# Shaping a nanobody against a Bacillaceae PRD domain

Target, from a PRD domain-containing protein of Bacillaceae: MSSLKKRLEILYENKAITHLSKEICESAIDRFIKPDQEESYAMLVTHLAMAITRHERKEAMEGPPEEMMAEIRQSFHLSEAEEKVNWIEAKMPGFPEEEKQFLLMHFVSALNNEKREGLG

Starting binder, a 122-residue nanobody: QVQLQESGGGLVQPGGSLRLSCSASGSRGFILGMGWYRQALGKQRELVANIDYGGFIIYIDSVKGRFTISRDNAKNMVYLQMNSLKPEDTAVYFCNAEFMFGLPHLYDADYWGQGTQVTVSS

Co-folded model of the target and the binder:
């Protein structure tokens, strides 16, 4: 079992996240994250699990600061990050815009890390 | 450089209370979240509680109803009020803070304090 999936299992067993959140996050891991990238995605996966659980509980959240949104809009990775966020949104229709903005931030960060790790 | 400083650990009898504090200093980054982990002797470090930028709170089941996490974003502080302490809560407690930085590109990093010992003696 991947280290990220073990983390999700612990969160679920401790009732910190829902079953649906765990399932969607496991699907995202399988689709987007290679085994040797799991550490780089640990923050993203945790925040995704929280965002889905927050949405299921109908809890509101403010989006990222405008300074961070400006960096996201300028990123070479924006289009690829948007594709990943759109895939997640398709599994959770009505996912809040503020949560999508945080996911974009996390995906851009993770994609920047892939380039820095020299994995191509 | 980011520095996390914990305080508030100590020795307490079962049923007692402690309040842990952690300050984050030395950074221009955006704090995504702050939280507490613990590590008992011979065990892996485990999450205790986390509070993110938007105020969403996670607790592990074993501390729900006994522990309360809170934060002061203006001061970059996080607190853990620990009530009804049990011997099983004995561990080193670590503060964690997750940052997003914008330079040279967006990237995240997490930081840890040195830890504070909590001992619940029977």
């Amino acid at each position: 079992m991947s280290s990220l999936k073990k983390r999700l299992e612990i969160l679920y067993e401790n009732k910190a996240i829902t079953h649906l959140s765990k399932e969607i996050c496991e699907s995202a891991i399988d689709r987007f994250i290679k085994p040797d990238q799991e550490e780089s995605y640990a923050m993203l996966v945790t925040h995704l699990a929280m965002a889905i659980t927050r949405h299921e509980r109908k809890e509101a959240m403010e989006g990222p600061p405008e300074e961070m949104m400006a960096e996201i809009r300028q990123s070479f990775h924006l289009s690829e990050a948007e594709e990943k966020v759109n895939w997640i949104e398709a599994k959770m229709p009505g996912f809040p815009e503020e949560e999508k903005q945080f996911l974009l931030m996390h995906f851009v960060s993770a994609l920047n890390n892939e380039k820095r790790e020299g994995l191509g | 450089q980011v520095q996390l400083q914990e305080s508030g650990g100590g020795l307490v009898q079962p049923g007692g209370s402690l309040r842990l504090s952690c300050s984050a200093s030395g950074s221009r980054g955006f704090i995504l979240g702050m939280g507490w982990y613990r590590q008992a002797l011979g065990k892996q470090r485990e999450l205790v509680a986390n509070i993110d930028y938007g105020g969403f709170i996670i607790y592990i089941d074993s501390v729900k109803g006994r522990f309360t996490i809170s934060r002061d974003n203006a001061k970059n502080m996080v607190y853990l009020q620990m009530n009804s302490l049990k011997p099983e809560d004995t561990a080193v407690y670590f503060c964690n803070a997750e940052f997003m930085f914008g330079l040279p590109h967006l990237y995240d990093a997490d930081y840890w304090g040195q830890g504070t010992q909590v001992t619940v003696s029977s």

The site is mostly helical. The binder's CDR2 lies against target M50 and R54, its CDR3 reaches from target M43 to E71 and N112, and its framework meets target N14. Residues are numbered sequentially along each chain, without an antibody numbering scheme.

Every structure and outcome here is computed, and none is measured. Each mutant is compared with the parent sequence, meaning the best design so far.

## CDR1 and the CDR3 loop

What happens to affinity when F30Y, L103G and H105G enter the binder together? Binder F30 rests on target P65, L103 has no steady partner, and H105 lies against target N112.

Result: Predicted affinity rises, and all three swaps carry forward. Y30 adds target F102, the G103 backbone hydrogen-bonds to target E71, and G105 only grazes the surface. Glycine may let the loop settle closer, but no single swap can take the credit.

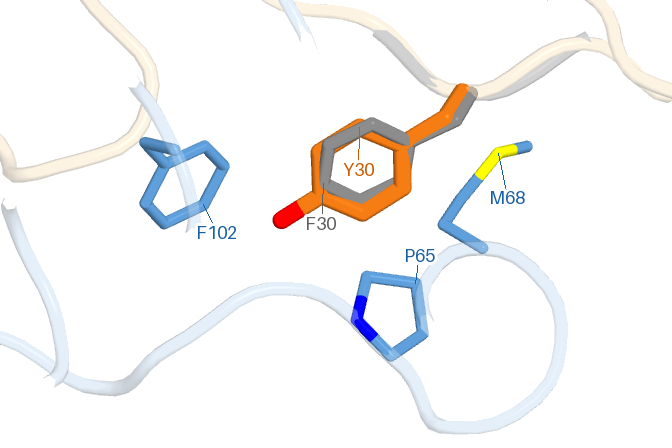
F30Y beside target P65, M68 and F102, with the old side chain gray, the new one orange and target residues blue. In every panel, a dashed line is a polar contact in that particular model; some don't hold up in repeat predictions, and the text doesn't count them.

Can G102L be ordered without fear of losing binding? Binder G102 only brushes target M68 and E71.

Result: Yes, predicted binding holds steady, and the parent sequence stays. Leucine packs against target E67, M68 and E71, but binder G103 loses its hydrogen bond, perhaps cancelling the gain.

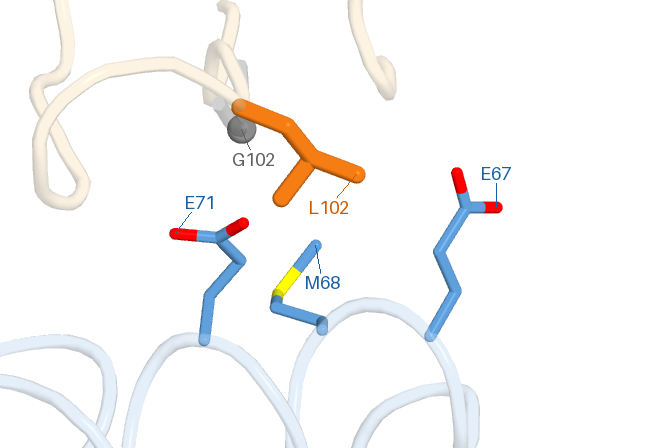
G102L beside target E67, M68 and E71.

Which way does binding move with Y107I? Binder Y107 skims target S109 and N113.

Result: No change is predicted, and the swap is set aside. Isoleucine skims only target S109, suggesting that the ring contributes little. Elsewhere, some packing appears while hydrogen bonds to target N14 and N112 disappear.

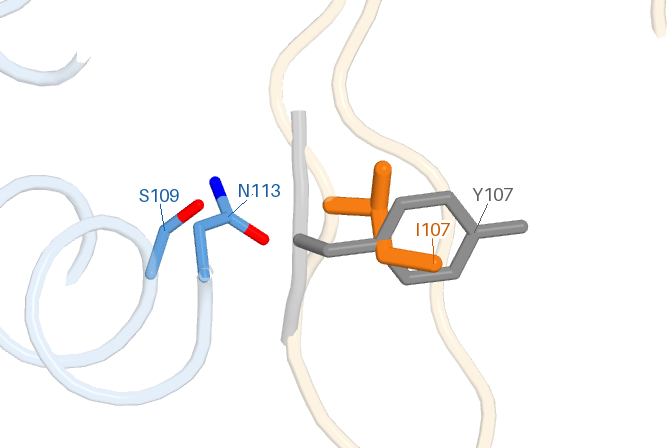
Y107I beside target S109 and N113.

How does affinity respond to N50S, E98I and Y107W? Binder N50 has no steady contact and Y107 is peripheral, while E98 packs on target M43 and hydrogen-bonds to target H47.

Result: Predicted affinity falls sharply, and the mutant is dropped. It cannot be placed reliably on the target. Isoleucine cannot make glutamate's hydrogen bond, a plausible cause, though either other swap may contribute.

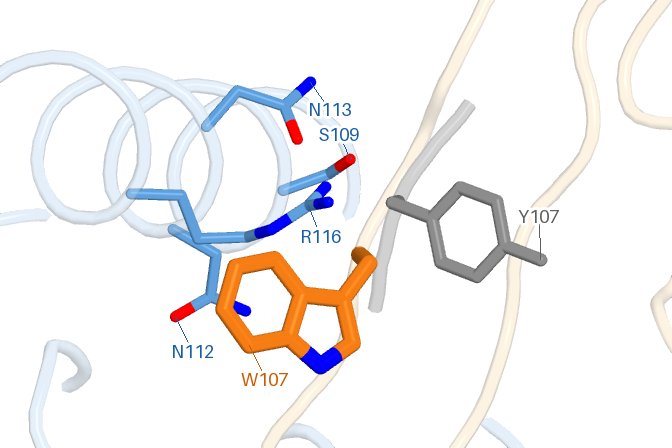
Y107W beside target S109, N112, N113 and R116.

Is it safe to order G102K, L106H and D110F together? Binder G102 makes little contact, and D110 rests on target M43. Binder L106 nestles among target E71, I72, M105, V108 and S109, with a backbone hydrogen bond to N112.

Result: No, binding is predicted to drop steeply, so the parent sequence stands. No trustworthy complex emerges. Polar histidine probably suits leucine's largely greasy pocket poorly, but that swap is not tested alone.

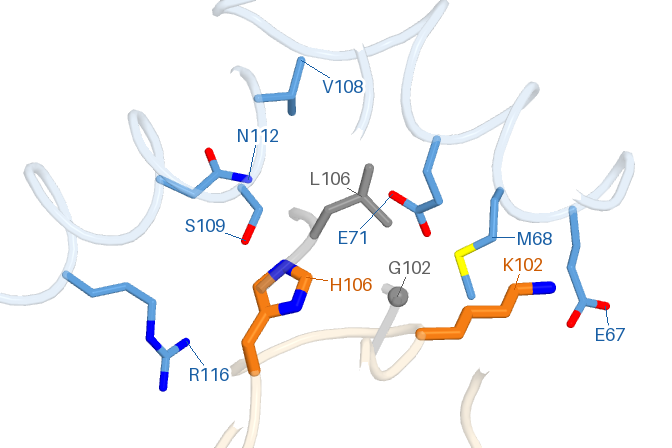
L106H and G102K, laid onto the earlier design's pose, near target E67, M68, E71, V108, S109, N112 and R116.

In which direction does G105H shift binding? It restores the original histidine where binder G105 grazes target E71 and N112.

Result: Predicted binding stays level, and glycine is kept. Histidine lies against target N112 again, to no evident benefit. The first mutant's gain therefore probably comes from F30Y, L103G or both.

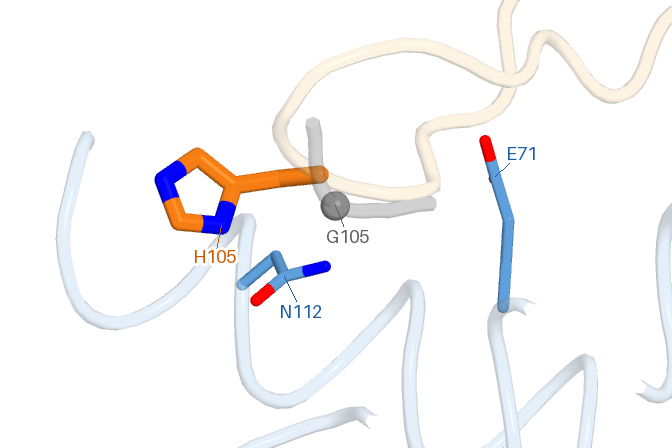
G105H beside target E71 and N112.

## CDR2 and the middle of the site

What does F56L do to affinity? Binder F56 covers target M50, T53 and R54.

Result: Predicted affinity rises, and this mutant becomes the parent sequence. Leucine itself packs only on target M50, but binder Y53 gains a hydrogen bond to target H106, and binder M100 reaches target M68. A smaller hydrophobic side chain may let its neighbors seat better.

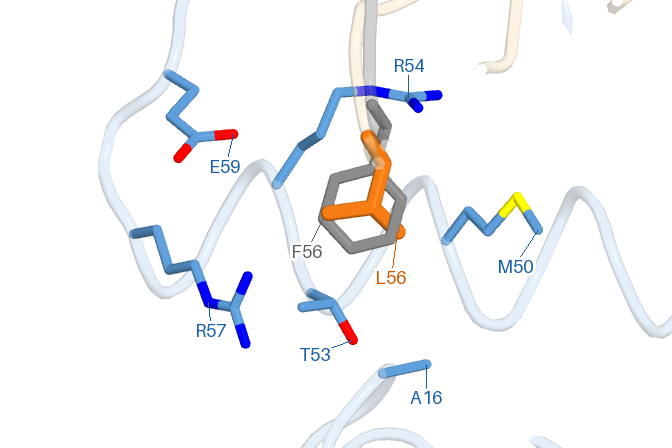
F56L among target A16, M50, T53, R54, R57 and E59.

Can M100A be ordered without putting binding at risk? Binder M100 spans target M68, M105 and S109.

Result: No, a large loss is predicted, and methionine stays. Alanine keeps only target M68, and binder Y53 loses its hydrogen bond to target H106. The long, flexible side chain apparently fills a space between helices that a methyl group cannot.

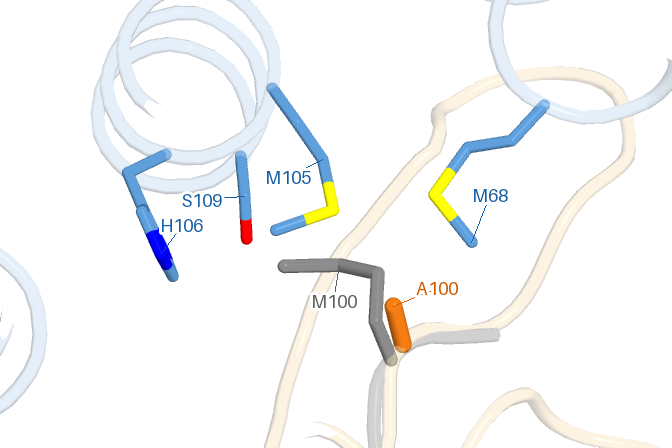
M100A beside target M68, M105, H106 and S109.

## CDR3 and its flanking loops

Which way does Y107I move binding now that the binder carries L56? Binder Y107 lightly touches target S109, N113 and R116.

Result: Upward: predicted binding improves, and I107 is kept. Isoleucine makes little contact itself. The binder's L106 backbone switches its hydrogen bond from target N112 to target S109, which binder D108 releases. These contacts do not clearly explain the gain, but a previously neutral swap can evidently fare differently in a new background.

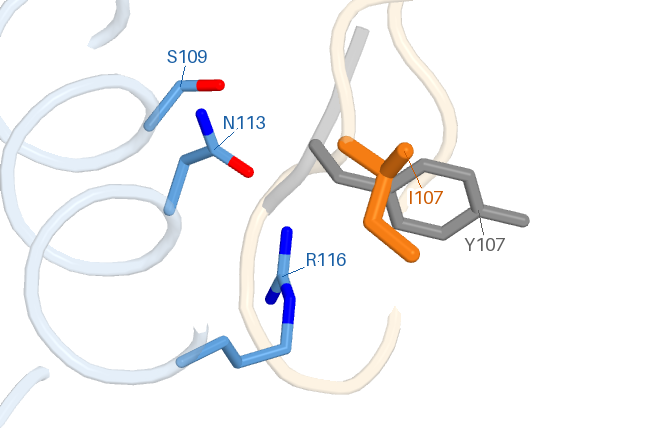
Y107I beside target S109, N113 and R116.

What happens to affinity with F101R, G102R and P104M? Binder F101 has no steady partner, G102 brushes target M68 and E71, and P104 brushes E71.

Result: Predicted affinity falls a long way, and none is retained. R101 finds no partner, R102 grazes target E71 without forming a salt bridge, and M104 grazes target R116. Binder G105 loses a backbone hydrogen bond to target E71, so the swaps may jointly distort the loop.

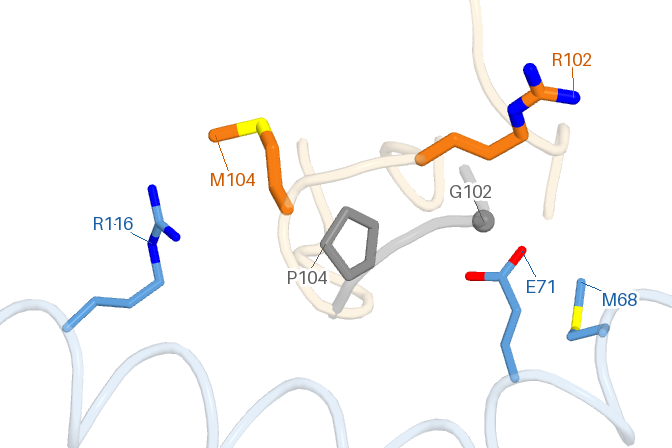
G102R and P104M near target M68, E71 and R116.

Can Y30G, D52E and G102Y be ordered without sacrificing binding? Binder Y30 packs on target P65, M68 and F102. Binder D52 touches target M50 and forms a salt bridge with R54, while G102 makes only glancing contact.

Result: No, predicted binding drops heavily, and the parent sequence remains. The mutant has no dependable placement. Glycine removes an aromatic contact, and the longer glutamate may misalign the salt bridge, but the three effects cannot be separated.

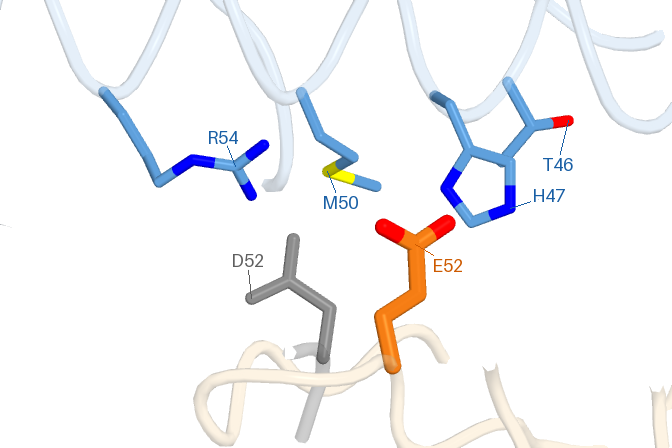
D52E beside target T46, H47, M50 and R54.

In which direction do G102L, P104N and A109S take binding? Binder G102 and P104 lie loosely by target E71, G102 also by M68, and binder A109 has no steady contact.

Result: Upward: predicted binding improves, and all three carry forward. L102 packs on target E67 and M68, the N104 backbone hydrogen-bonds to target E71, and the binder's new S109 skims target M43. Replacing proline frees a backbone NH, which may explain that bond. G102L alone was neutral earlier, so the credit stays with the group.

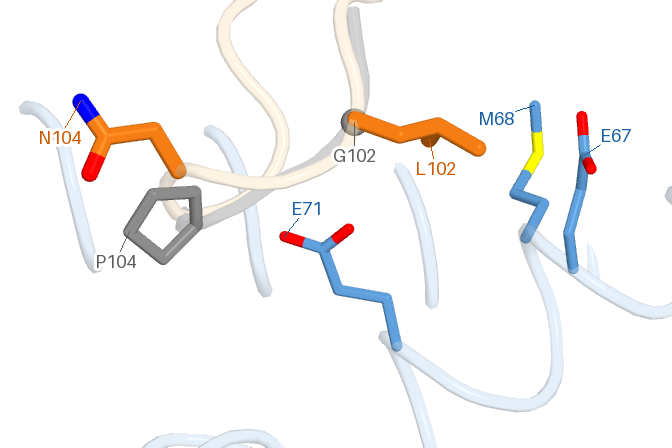
G102L and P104N beside target E67, M68 and E71.

## The patch around target M50

How does affinity respond to L56I? Binder L56 now rests on target M50 and R54.

Result: Predicted affinity falls sharply, so leucine stays. Isoleucine touches both residues too, but binder D52, Y53 and E98 lose packing on target M50, M61 and H47, respectively. Branching next to the backbone, which leucine and phenylalanine both lack, may unsettle CDR2.

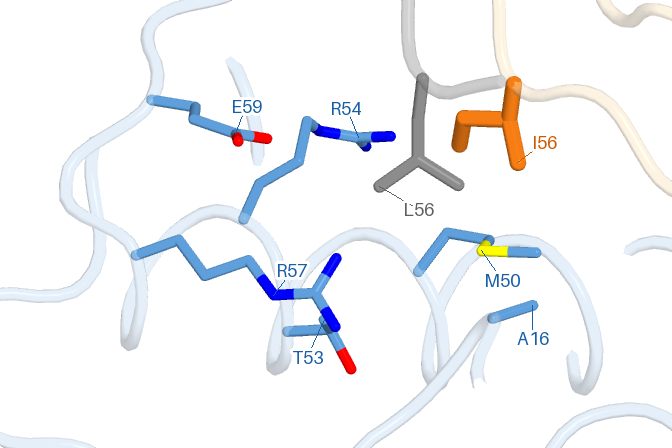
L56I among target A16, M50, T53, R54, R57 and E59.

Is binding safe with L56N, Y59N and G103H? Binder L56 packs on target M50 and R54, Y59 grazes target N14, and the G103 backbone bonds to target E71.

Result: No, a steep drop is predicted, and the mutant is discarded. N56 only skims target R54 and E59, N59 still grazes target N14, and H103 has no steady contact. Lost hydrophobic packing and the missing backbone bond are both plausible causes.

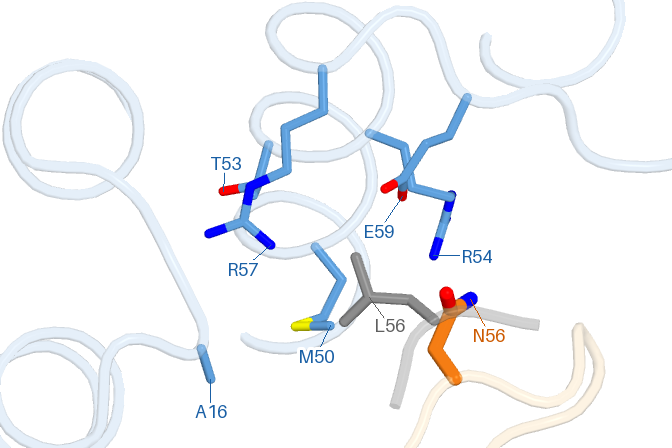
L56N among target A16, M50, T53, R54, R57 and E59.

## The edges of the interface

Which way does D108L move binding? Binder D108 lies against target M43.

Result: Downward: predicted binding deteriorates greatly, and aspartate stays. Leucine keeps that contact and adds a backbone hydrogen bond to target S109. However, binder D52 loses target M50, and binder Y53 loses target H47 and M61. A greasy side chain here may shift the whole binder.

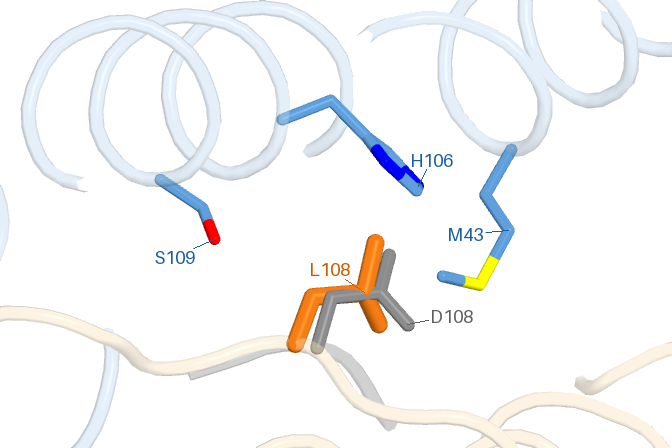
D108L beside target M43, H106 and S109.

What happens to affinity with I31P? Binder I31, in CDR1, has no steady contact with the target.

Result: Predicted affinity holds steady, and the parent sequence is unchanged. Proline makes no contact either, and the loop seems to tolerate its rigidity.

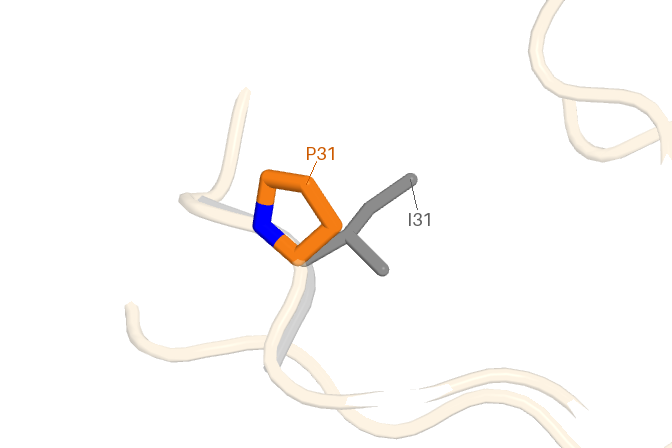
I31P, with no target residue close enough to draw.

Can D108N be ordered without worrying about binding? It removes the charge from the binder residue resting on target M43.

Result: Yes, predicted binding holds, though the swap is not adopted. Asparagine only brushes target M43 and S109. Taken with D108L, this suggests that the position needs a small polar side chain more than a negative charge.

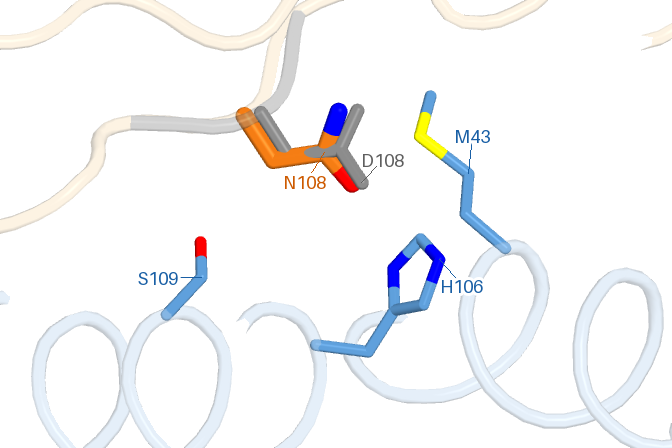
D108N beside target M43, H106 and S109.

## What this target wants

The best design carries F30Y, F56L, G102L, L103G, P104N, H105G, Y107I and A109S. Its modelled interface is confident, and its predicted binding is far better than that of the starting binder.

Final sequence: QVQLQESGGGLVQPGGSLRLSCSASGSRGYILGMGWYRQALGKQRELVANIDYGGLIIYIDSVKGRFTISRDNAKNMVYLQMNSLKPEDTAVYFCNAEFMFLGNGLIDSDYWGQGTQVTVSS

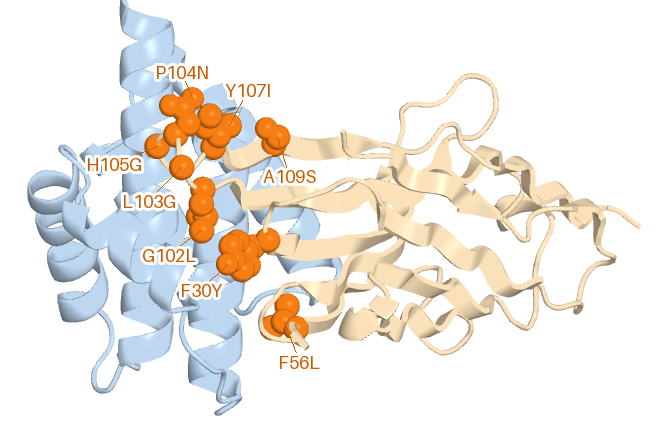
The whole final complex, with the target pale blue, the binder pale orange and side chains that differ from the start as orange spheres.

The predictions favor hydrophobic side chains fitted to the target's methionines. Single swaps give the clearest evidence: binder position 56 prefers leucine against target M50, and position 100 prefers methionine to alanine against target M105 and S109. Binder Y30 and L102 cover target M68, L106 sits by target I72 and V108, and I58 meets target L11, A16 and M50.

Polar contacts frame this packing, though none is tested in isolation. Binder D52 pairs with target R54, E98 with target H47, Y53 with target H106, and the framework with target N14. The binder's backbone from 103 to 106 hydrogen-bonds to target E71, so backbone shape may matter as much as side chains there.

The predictions favor keeping binder position 108 small and polar, and avoiding I56, A100 and L108. They also argue, less firmly because the swaps come in groups, against removing the ring at 30, altering D52, E98, G103 or L106, and placing long cationic side chains at 101 and 102.